# Designing a minibinder for ferrous iron transport protein A

Target, bacterial ferrous iron transport protein A: MKKRRNCCRLHNLKSGQKARIRCHHAQGAVRQRLLDLGFVPESEINVIRRAPLGDPIQCKVANYCVTLRATEAQHIEVEVA

Starting binder: MEREVREYSRFVMRFYGLWLRELGFPFEEEFKDAGARIVLSALRRGDRERALRLVERAMREYREMARESEVLREGLEEAERLYRRAKRRLQQ

Here is the predicted structure of the unmutated complex.
């Protein structure tokens, strides 16, 4: 609320946090995989769990259960609501 | 020292993966090494203090999750044994 620091990368979110996708920095097969799963701008995501030490990360997007590598998640810029 | 860290980290991830399958999440074989890679990266940079903190953090997170997961609870005794062994090596 105090700053415009609502933007971060998905891999930095904590379990239980909800966020909205701003954009992707992924390319190639990773980008296509994320698009196919519904990781598109304005999609709401819910971080469900994080493995010990934060890799991989379990999310729900459009009611799909997805496990992302931290390297995949770091390419997804999100806005925390 | 690296062997003990790897064995501990892989055990933790294996049991986490078993729990994820119960919850309906995919867990690929390659994810078993994720935790080890993180800790060993610190060791290879010469930062044993950071490696120790990461090992301790992973165990805290495992214990926390085991409070709500019967699968992780079943692995807890062995995880603690492997943790203590890895911790001892990192402190030497």
């Amino acid at each position: 609320m105090k700053k415009r620091r609502n933007c971060c990368r998905l891999h930095n979110l904590k379990s239980g946090q909800k966020a909205r996708i701003r954009c992707h920095h992924a390319q190639g097969a990773v980008r296509q995989r994320l698009l196919d799963l519904g990781f598109v701008p304005e999609s709401e995501i819910n971080v469900i769990r994080r493995a010990p030490l934060g890799d991989p990360i379990q999310c729900k997007v459009a009611n799909y259960c997805v496990t992302l590598r931290a390297t995949e998640a770091q390419h997804i810029e999100v806005e925390v609501a | 020292m690296e062997r003990e860290v790897r064995e501990y980290s892989r055990f933790v991830m294996r049991f986490y993966g078993l729990w994820l399958r119960e919850l309906g999440f995919p867990f690929e074989e390659e994810f078993k090494d994720a935790g080890a890679r993180i800790v060993l990266s610190a060791l290879r940079r010469g930062d044993r203090e950071r490696a120790l903190r990461l090992v301790e953090r992973a165990m805290r997170e495992y214990r926390e999750m085991a409070r709500e997961s019967e699968v992780l609870r079943e692995g807890l005794e062995e995880a603690e044994r492997l943790y203590r062994r890895a911790k001892r090596r990192l402190q030497q």

All structures and effects here are computed predictions, and none has been confirmed by experiment.

## Trial 1

Q: M65, in the binder's third helix, rests against target P52. Should M to I at position 65 be avoided?

A: Yes, predicted binding drops sharply, and the starting design remains the baseline. No reliable complex emerges. Stiff, branched isoleucine may be unable to follow methionine's path toward the proline ring.

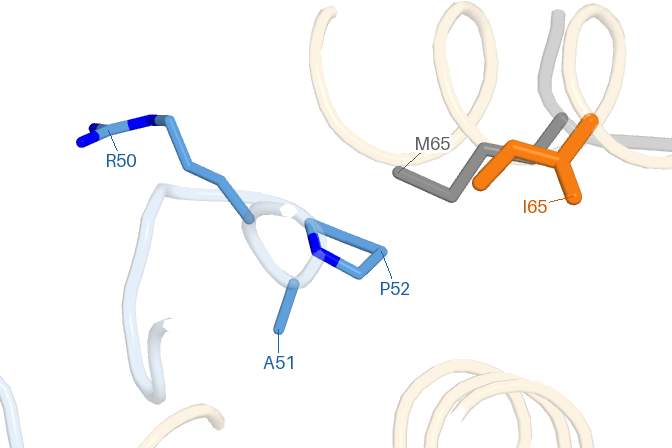
M to I at position 65, overlaid on the earlier pose near target R50, A51 and P52, with the old side chain gray, the new one orange and target residues blue. Dashes in these pictures mark polar contacts in a single prediction; the description keeps to bonds found in a majority of the models.

## Trial 2

Q: Binder M13 touches target A51, F25 lies against target I48, Q58, C59 and C65, and A34 meets target D55. Does combining M to L at position 13, F to Y at position 25 and A to E at position 34 outperform the baseline?

A: No, it is predicted to underperform badly, with no dependable pose. Glutamate could repel target D55, but no single mutation can be blamed.

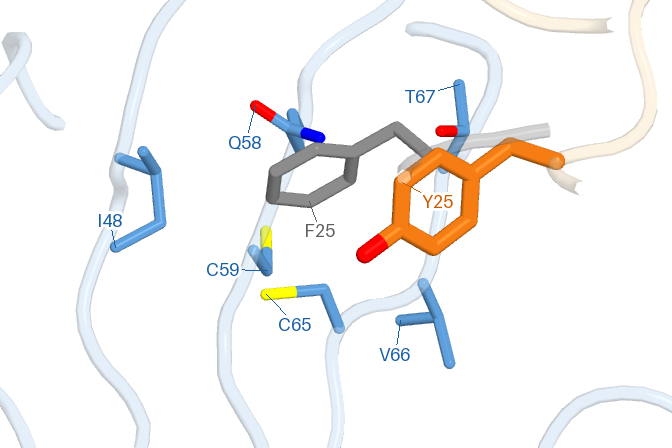
F to Y at position 25, with target I48, Q58, C59 and C65.

## Trial 3

Q: Binder M13, I38 and M65 contact target A51, L53 and P52, respectively. What is the expected effect of M to N at position 13, I to M at position 38 and M to D at position 65?

A: Binding is expected to diminish greatly, and the binder's placement becomes uncertain. Polar groups may suit this nonpolar target loop poorly, though the effects cannot be separated.

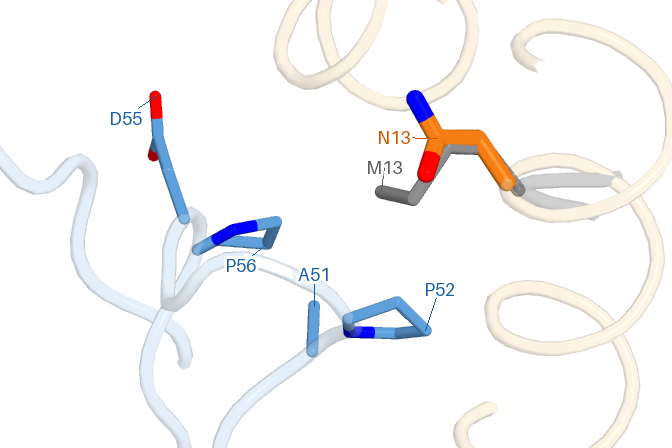
M to N at position 13, overlaid on the earlier pose near target A51, P52, D55 and P56.

## Trial 4

Q: Would M to S at position 13 alone, where the binder's first helix touches target A51, loosen the hold?

A: Yes, the modelled hold loosens greatly, leaving no trustworthy pose. Small, polar serine probably cannot cover the target loop as methionine does.

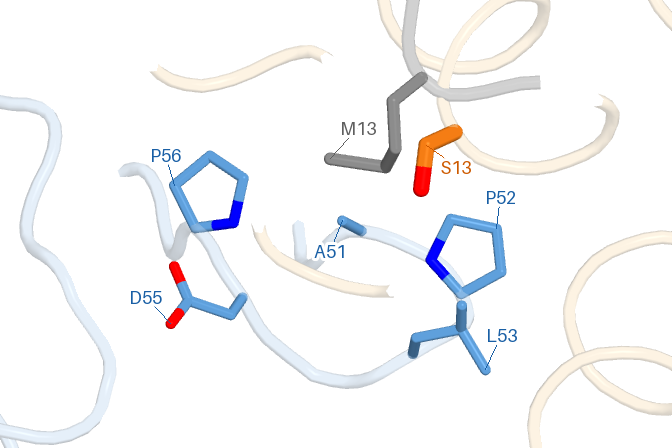
M to S at position 13, with target A51, P52 and P56.

## Trial 5

Q: F31, in the binder's second helix, sits against target P56, T67 and R69. Is F to L at position 31 one to avoid?

A: Yes, predicted binding falls steeply, and no clear arrangement is found. Leucine is also hydrophobic, so the site seems to need the size or flat face of the ring.

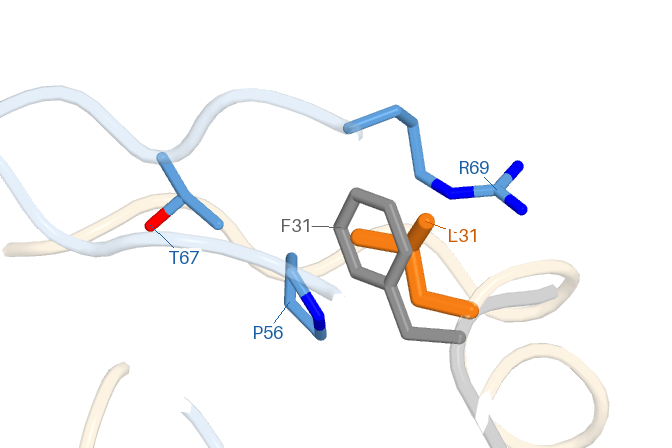
F to L at position 31, with target P56, T67 and R69.

## Trial 6

Q: Binder Y16 touches target A51, P52 and Q58, and hydrogen-bonds to Q58 and the backbone of R50 and A51. Binder F27 contacts target P56, and binder E68 forms a salt bridge with target R49. Do Y to F at position 16, F to L at position 27 and E to D at position 68 together beat the baseline?

A: No, the variant is predicted to do far worse and has no reliable pose. Losing a hydroxyl, losing a ring and shortening an acid could each contribute.

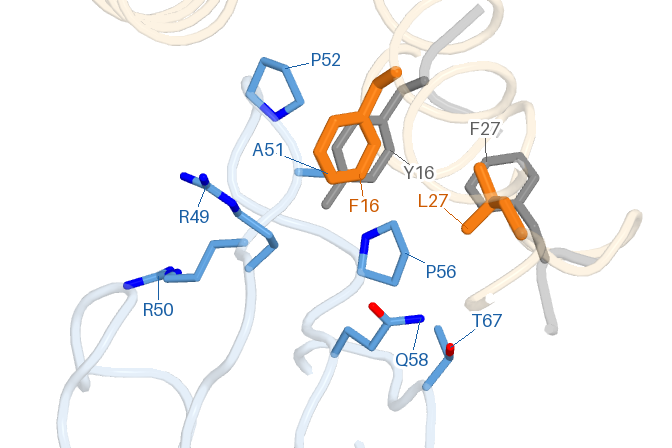
Y to F at position 16 and F to L at position 27, with target R50, A51, P56 and Q58.

## Trial 7

Q: Binder F25, in the loop after the first helix, covers target strand residues I48, Q58, C59 and C65. In short, what should F to H at position 25 do?

A: It is expected to enhance binding, and this variant becomes the baseline. Histidine keeps only the I48 contact. Binder E28 gains a hydrogen bond to target T67, while binder R37 nears the like-charged target R69. Binder Y16 stops resting against target Q58, and L54 leaves target L53. These mixed changes do not clearly explain the gain.

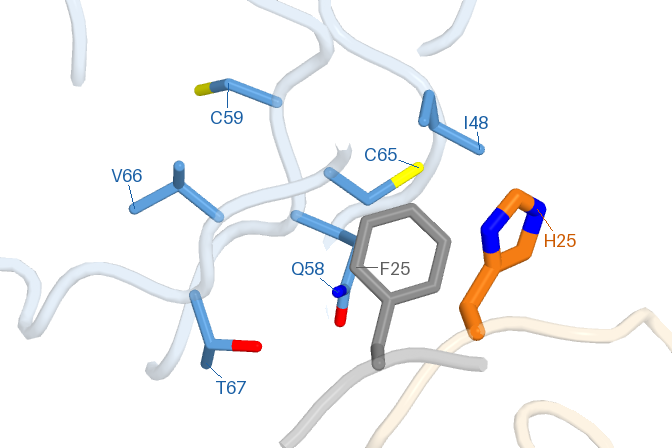
F to H at position 25, with target I48, Q58, C59 and C65.

## Trial 8

Q: Binder Y16 now lies along target R50, A51 and P52, hydrogen-bonding to the A51 backbone. Would you expect Y to V at position 16 to weaken the grip?

A: Yes, the computed grip weakens. Valine still touches A51 and P52, but its side chain cannot hydrogen-bond, a likely cost. Binder L23 gains contact with target R49, but binder H25, E28 and E68 lose their links to target I48, T67 and R49, respectively.

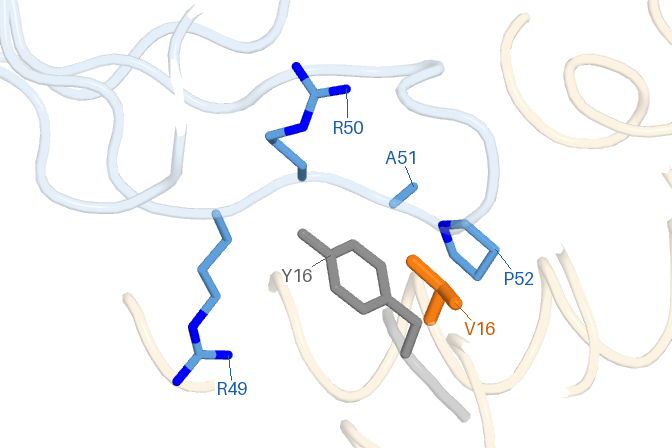
Y to V at position 16, with target R50, A51 and P52.

## Trial 9

Q: E68, in the binder's third helix, pairs with target R49. Should we steer clear of E to L at position 68?

A: Yes, predicted binding drops heavily, with no credible complex. Uncharged leucine cannot form the salt bridge, which probably helps position the binder.

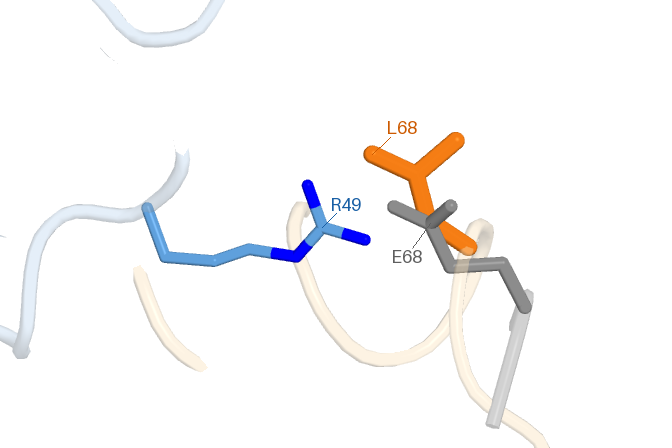
E to L at position 68, with target R49.

## Trial 10

Q: A34, in the binder's second helix, touches target D55. Is it fair to say that A to V at position 34 outperforms the baseline?

A: Yes, it does in the prediction, and it joins H25 in the new baseline. Valine reaches target P56 and R69 as well as D55, plausibly filling spare room without adding charge. Binder L54 regains target L53, R57 hydrogen-bonds to that residue's backbone, and Y16 meets target R49. Binder F27 leaves target P56, and E30 loses its salt bridge with target R69.

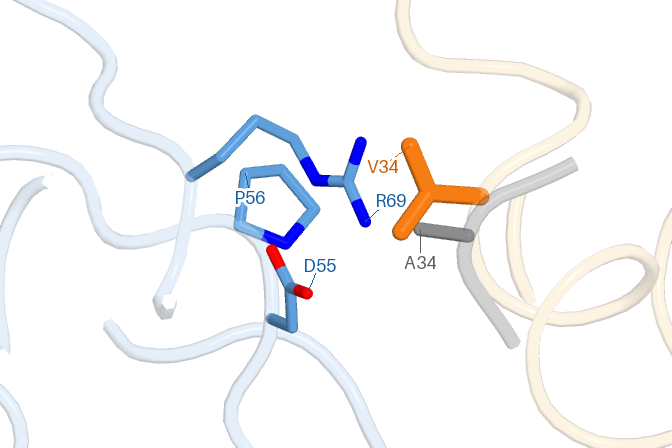
A to V at position 34, with target D55, P56 and R69.

## Trial 11

Q: Binder F31 still contacts target P56, T67 and R69. What effect is expected from F to I at position 31?

A: Much weaker binding is expected, and the pose is unresolved. As with leucine, a smaller aliphatic side chain seems a poor substitute for a ring that can lie against proline and arginine.

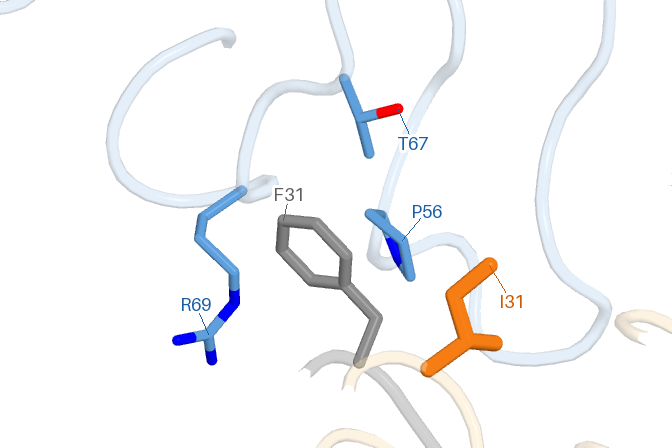
F to I at position 31, with target P56, T67 and R69.

## Trial 12

Q: E61, in the binder's third helix, hydrogen-bonds to the backbone of target L53. Would E to K at position 61 loosen the hold?

A: Yes, the predicted hold is far looser, with no dependable placement. Glutamate can accept a hydrogen bond from a backbone NH and lysine's side chain cannot, so an anchor is probably lost.

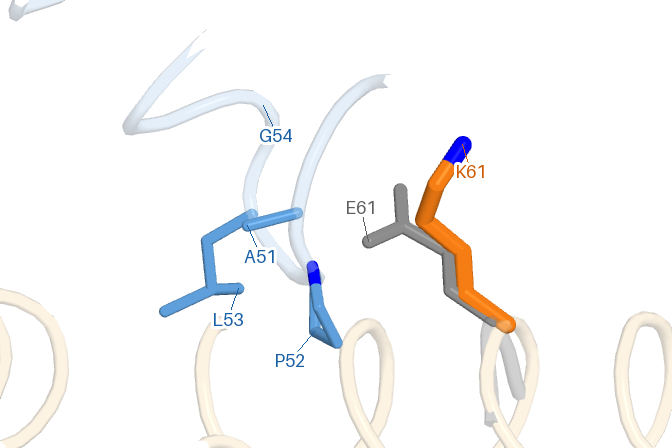
E to K at position 61, overlaid on the earlier pose near target P52, L53 and G54.

## Trial 13

Q: F15, in the binder's first helix, has no lasting contact with the target. Should F to R at position 15 be avoided?

A: Not necessarily; it is about neutral for predicted binding, and the baseline stays. Arginine makes no consistent contact either, which likely explains the tolerance.

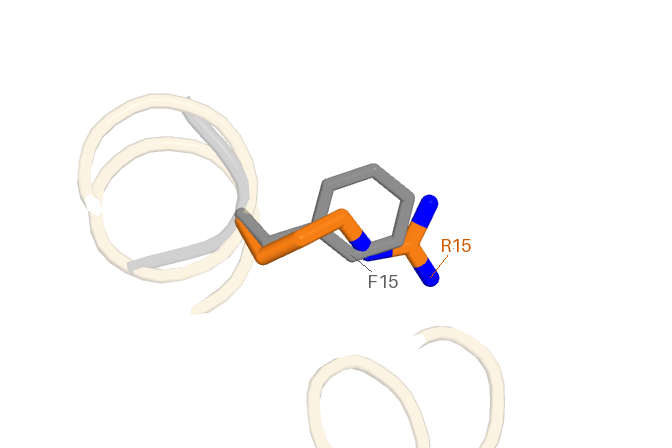
F to R at position 15, with no target residue close enough to draw.

## Trial 14

Q: Binder L20 touches target R49 and Q58, H25 touches target I48, and K32 has no stable target contact. Do L to M at position 20, H to F at position 25 and K to Y at position 32 together outperform the baseline?

A: Yes, predicted binding improves, and all three enter the baseline. M20 keeps leucine's partners, Y32 makes no regular contact, and F25 spreads across target I48, Q58, C59, K60 and C65. Binder P26 hydrogen-bonds through its backbone to target T67, and F27 returns to target P56. Binder Y16, V34 and I38 lose contact with target R49, P56 and D55, respectively.

Broader coverage of the strands may help, but histidine beat phenylalanine in trial 7. The ring's value may depend on its neighbors, and no mutation earns the credit alone.

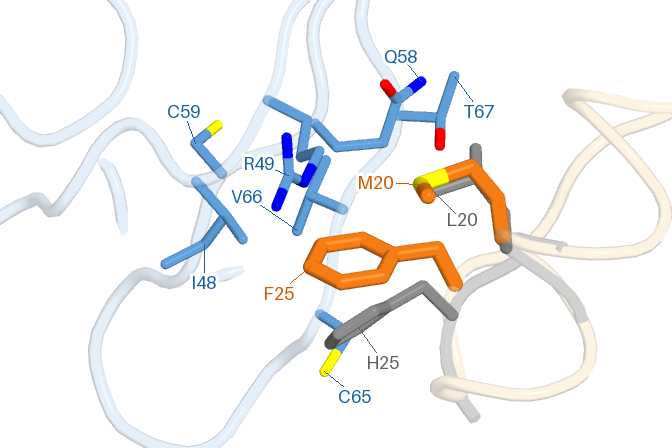
H to F at position 25 and L to M at position 20, with the old binder overlaid on the new pose near target I48, R49, Q58 and C65.

## Trial 15

Q: Binder Y16 touches target A51, P52 and Q58, hydrogen-bonding to Q58 and the A51 backbone. Briefly, what should Y to L at position 16 do?

A: It is expected to reduce binding greatly. Leucine retains only A51. Binder E61 and M65 gain contact with target P52, while M20 loses target R49. As with valine, the missing ring and hydroxyl are the likely cause.

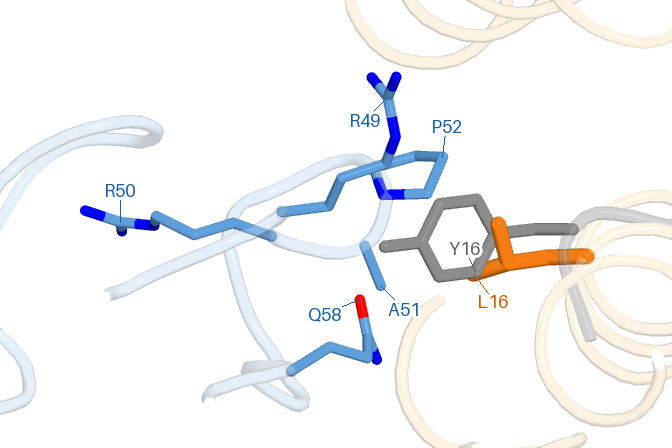
Y to L at position 16, with target A51, P52 and Q58.

## Trial 16

Q: Binder M65 now only grazes target R49, R50 and P52. Would M to D at position 65 slacken the hold?

A: Yes, the modelled hold loosens, so the baseline stays. Aspartate just brushes R50. Binder M20 and F25 gain target A51 and V66, respectively, but Y16 loses its hydrogen bonds and its contact with target Q58. Methionine may therefore support the neighboring interface indirectly.

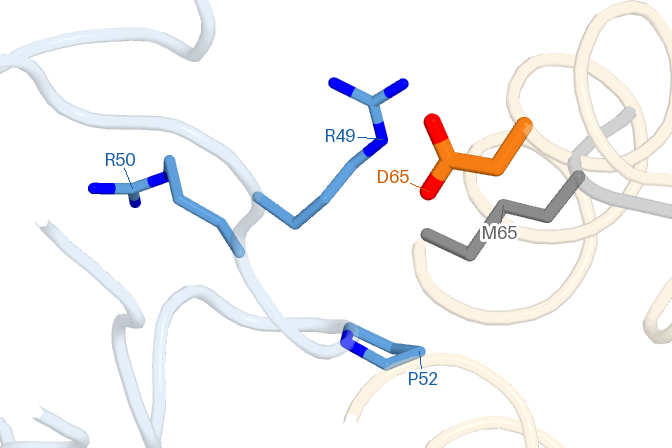
M to D at position 65, with target R49, R50 and P52.

## What the predictions favor

The best design comes from trial 14, has a confidently modelled interface, and is predicted to bind far better than the start. It carries L to M at position 20, K to Y at position 32 and A to V at position 34, with phenylalanine restored at position 25.

Final binder: MEREVREYSRFVMRFYGLWMRELGFPFEEEFYDVGARIVLSALRRGDRERALRLVERAMREYREMARESEVLREGLEEAERLYRRAKRRLQQ

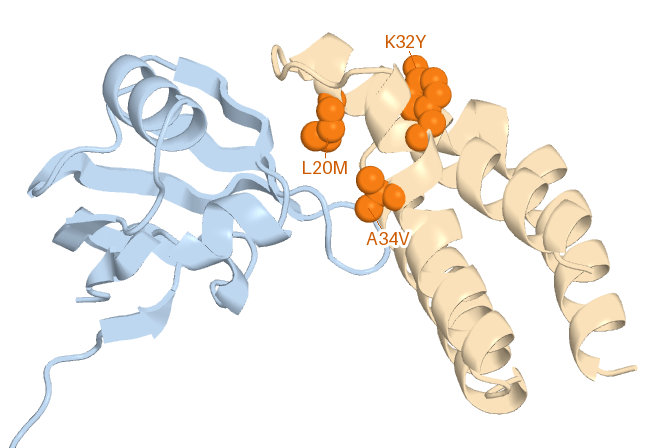
The final complex, with the target pale blue, the binder pale orange and side chains that differ from the start as orange spheres.

The predictions favor nonpolar cover for the target loop from A51 to P56. Binder M13 lies against A51 and P56, V12 meets P52, and I38, L54 and A58 surround L53, though only M13 is tested alone. Binder F31 supplies an aromatic face for target P56, T67 and R69, with compact V34 beside target D55. On the target strands, both phenylalanine and histidine at binder position 25 appear in improved designs.

The favored polar anchors are binder Y16 for target Q58 and the A51 backbone, E61 for the target L53 backbone, and E68 for target R49. Flexible methionine is preferred at binder position 65 despite its light contact.

The predictions argue against aliphatic replacements for binder Y16 or F31, serine at position 13, isoleucine or aspartate at position 65, and removing or reversing the negative charge of E61 or E68.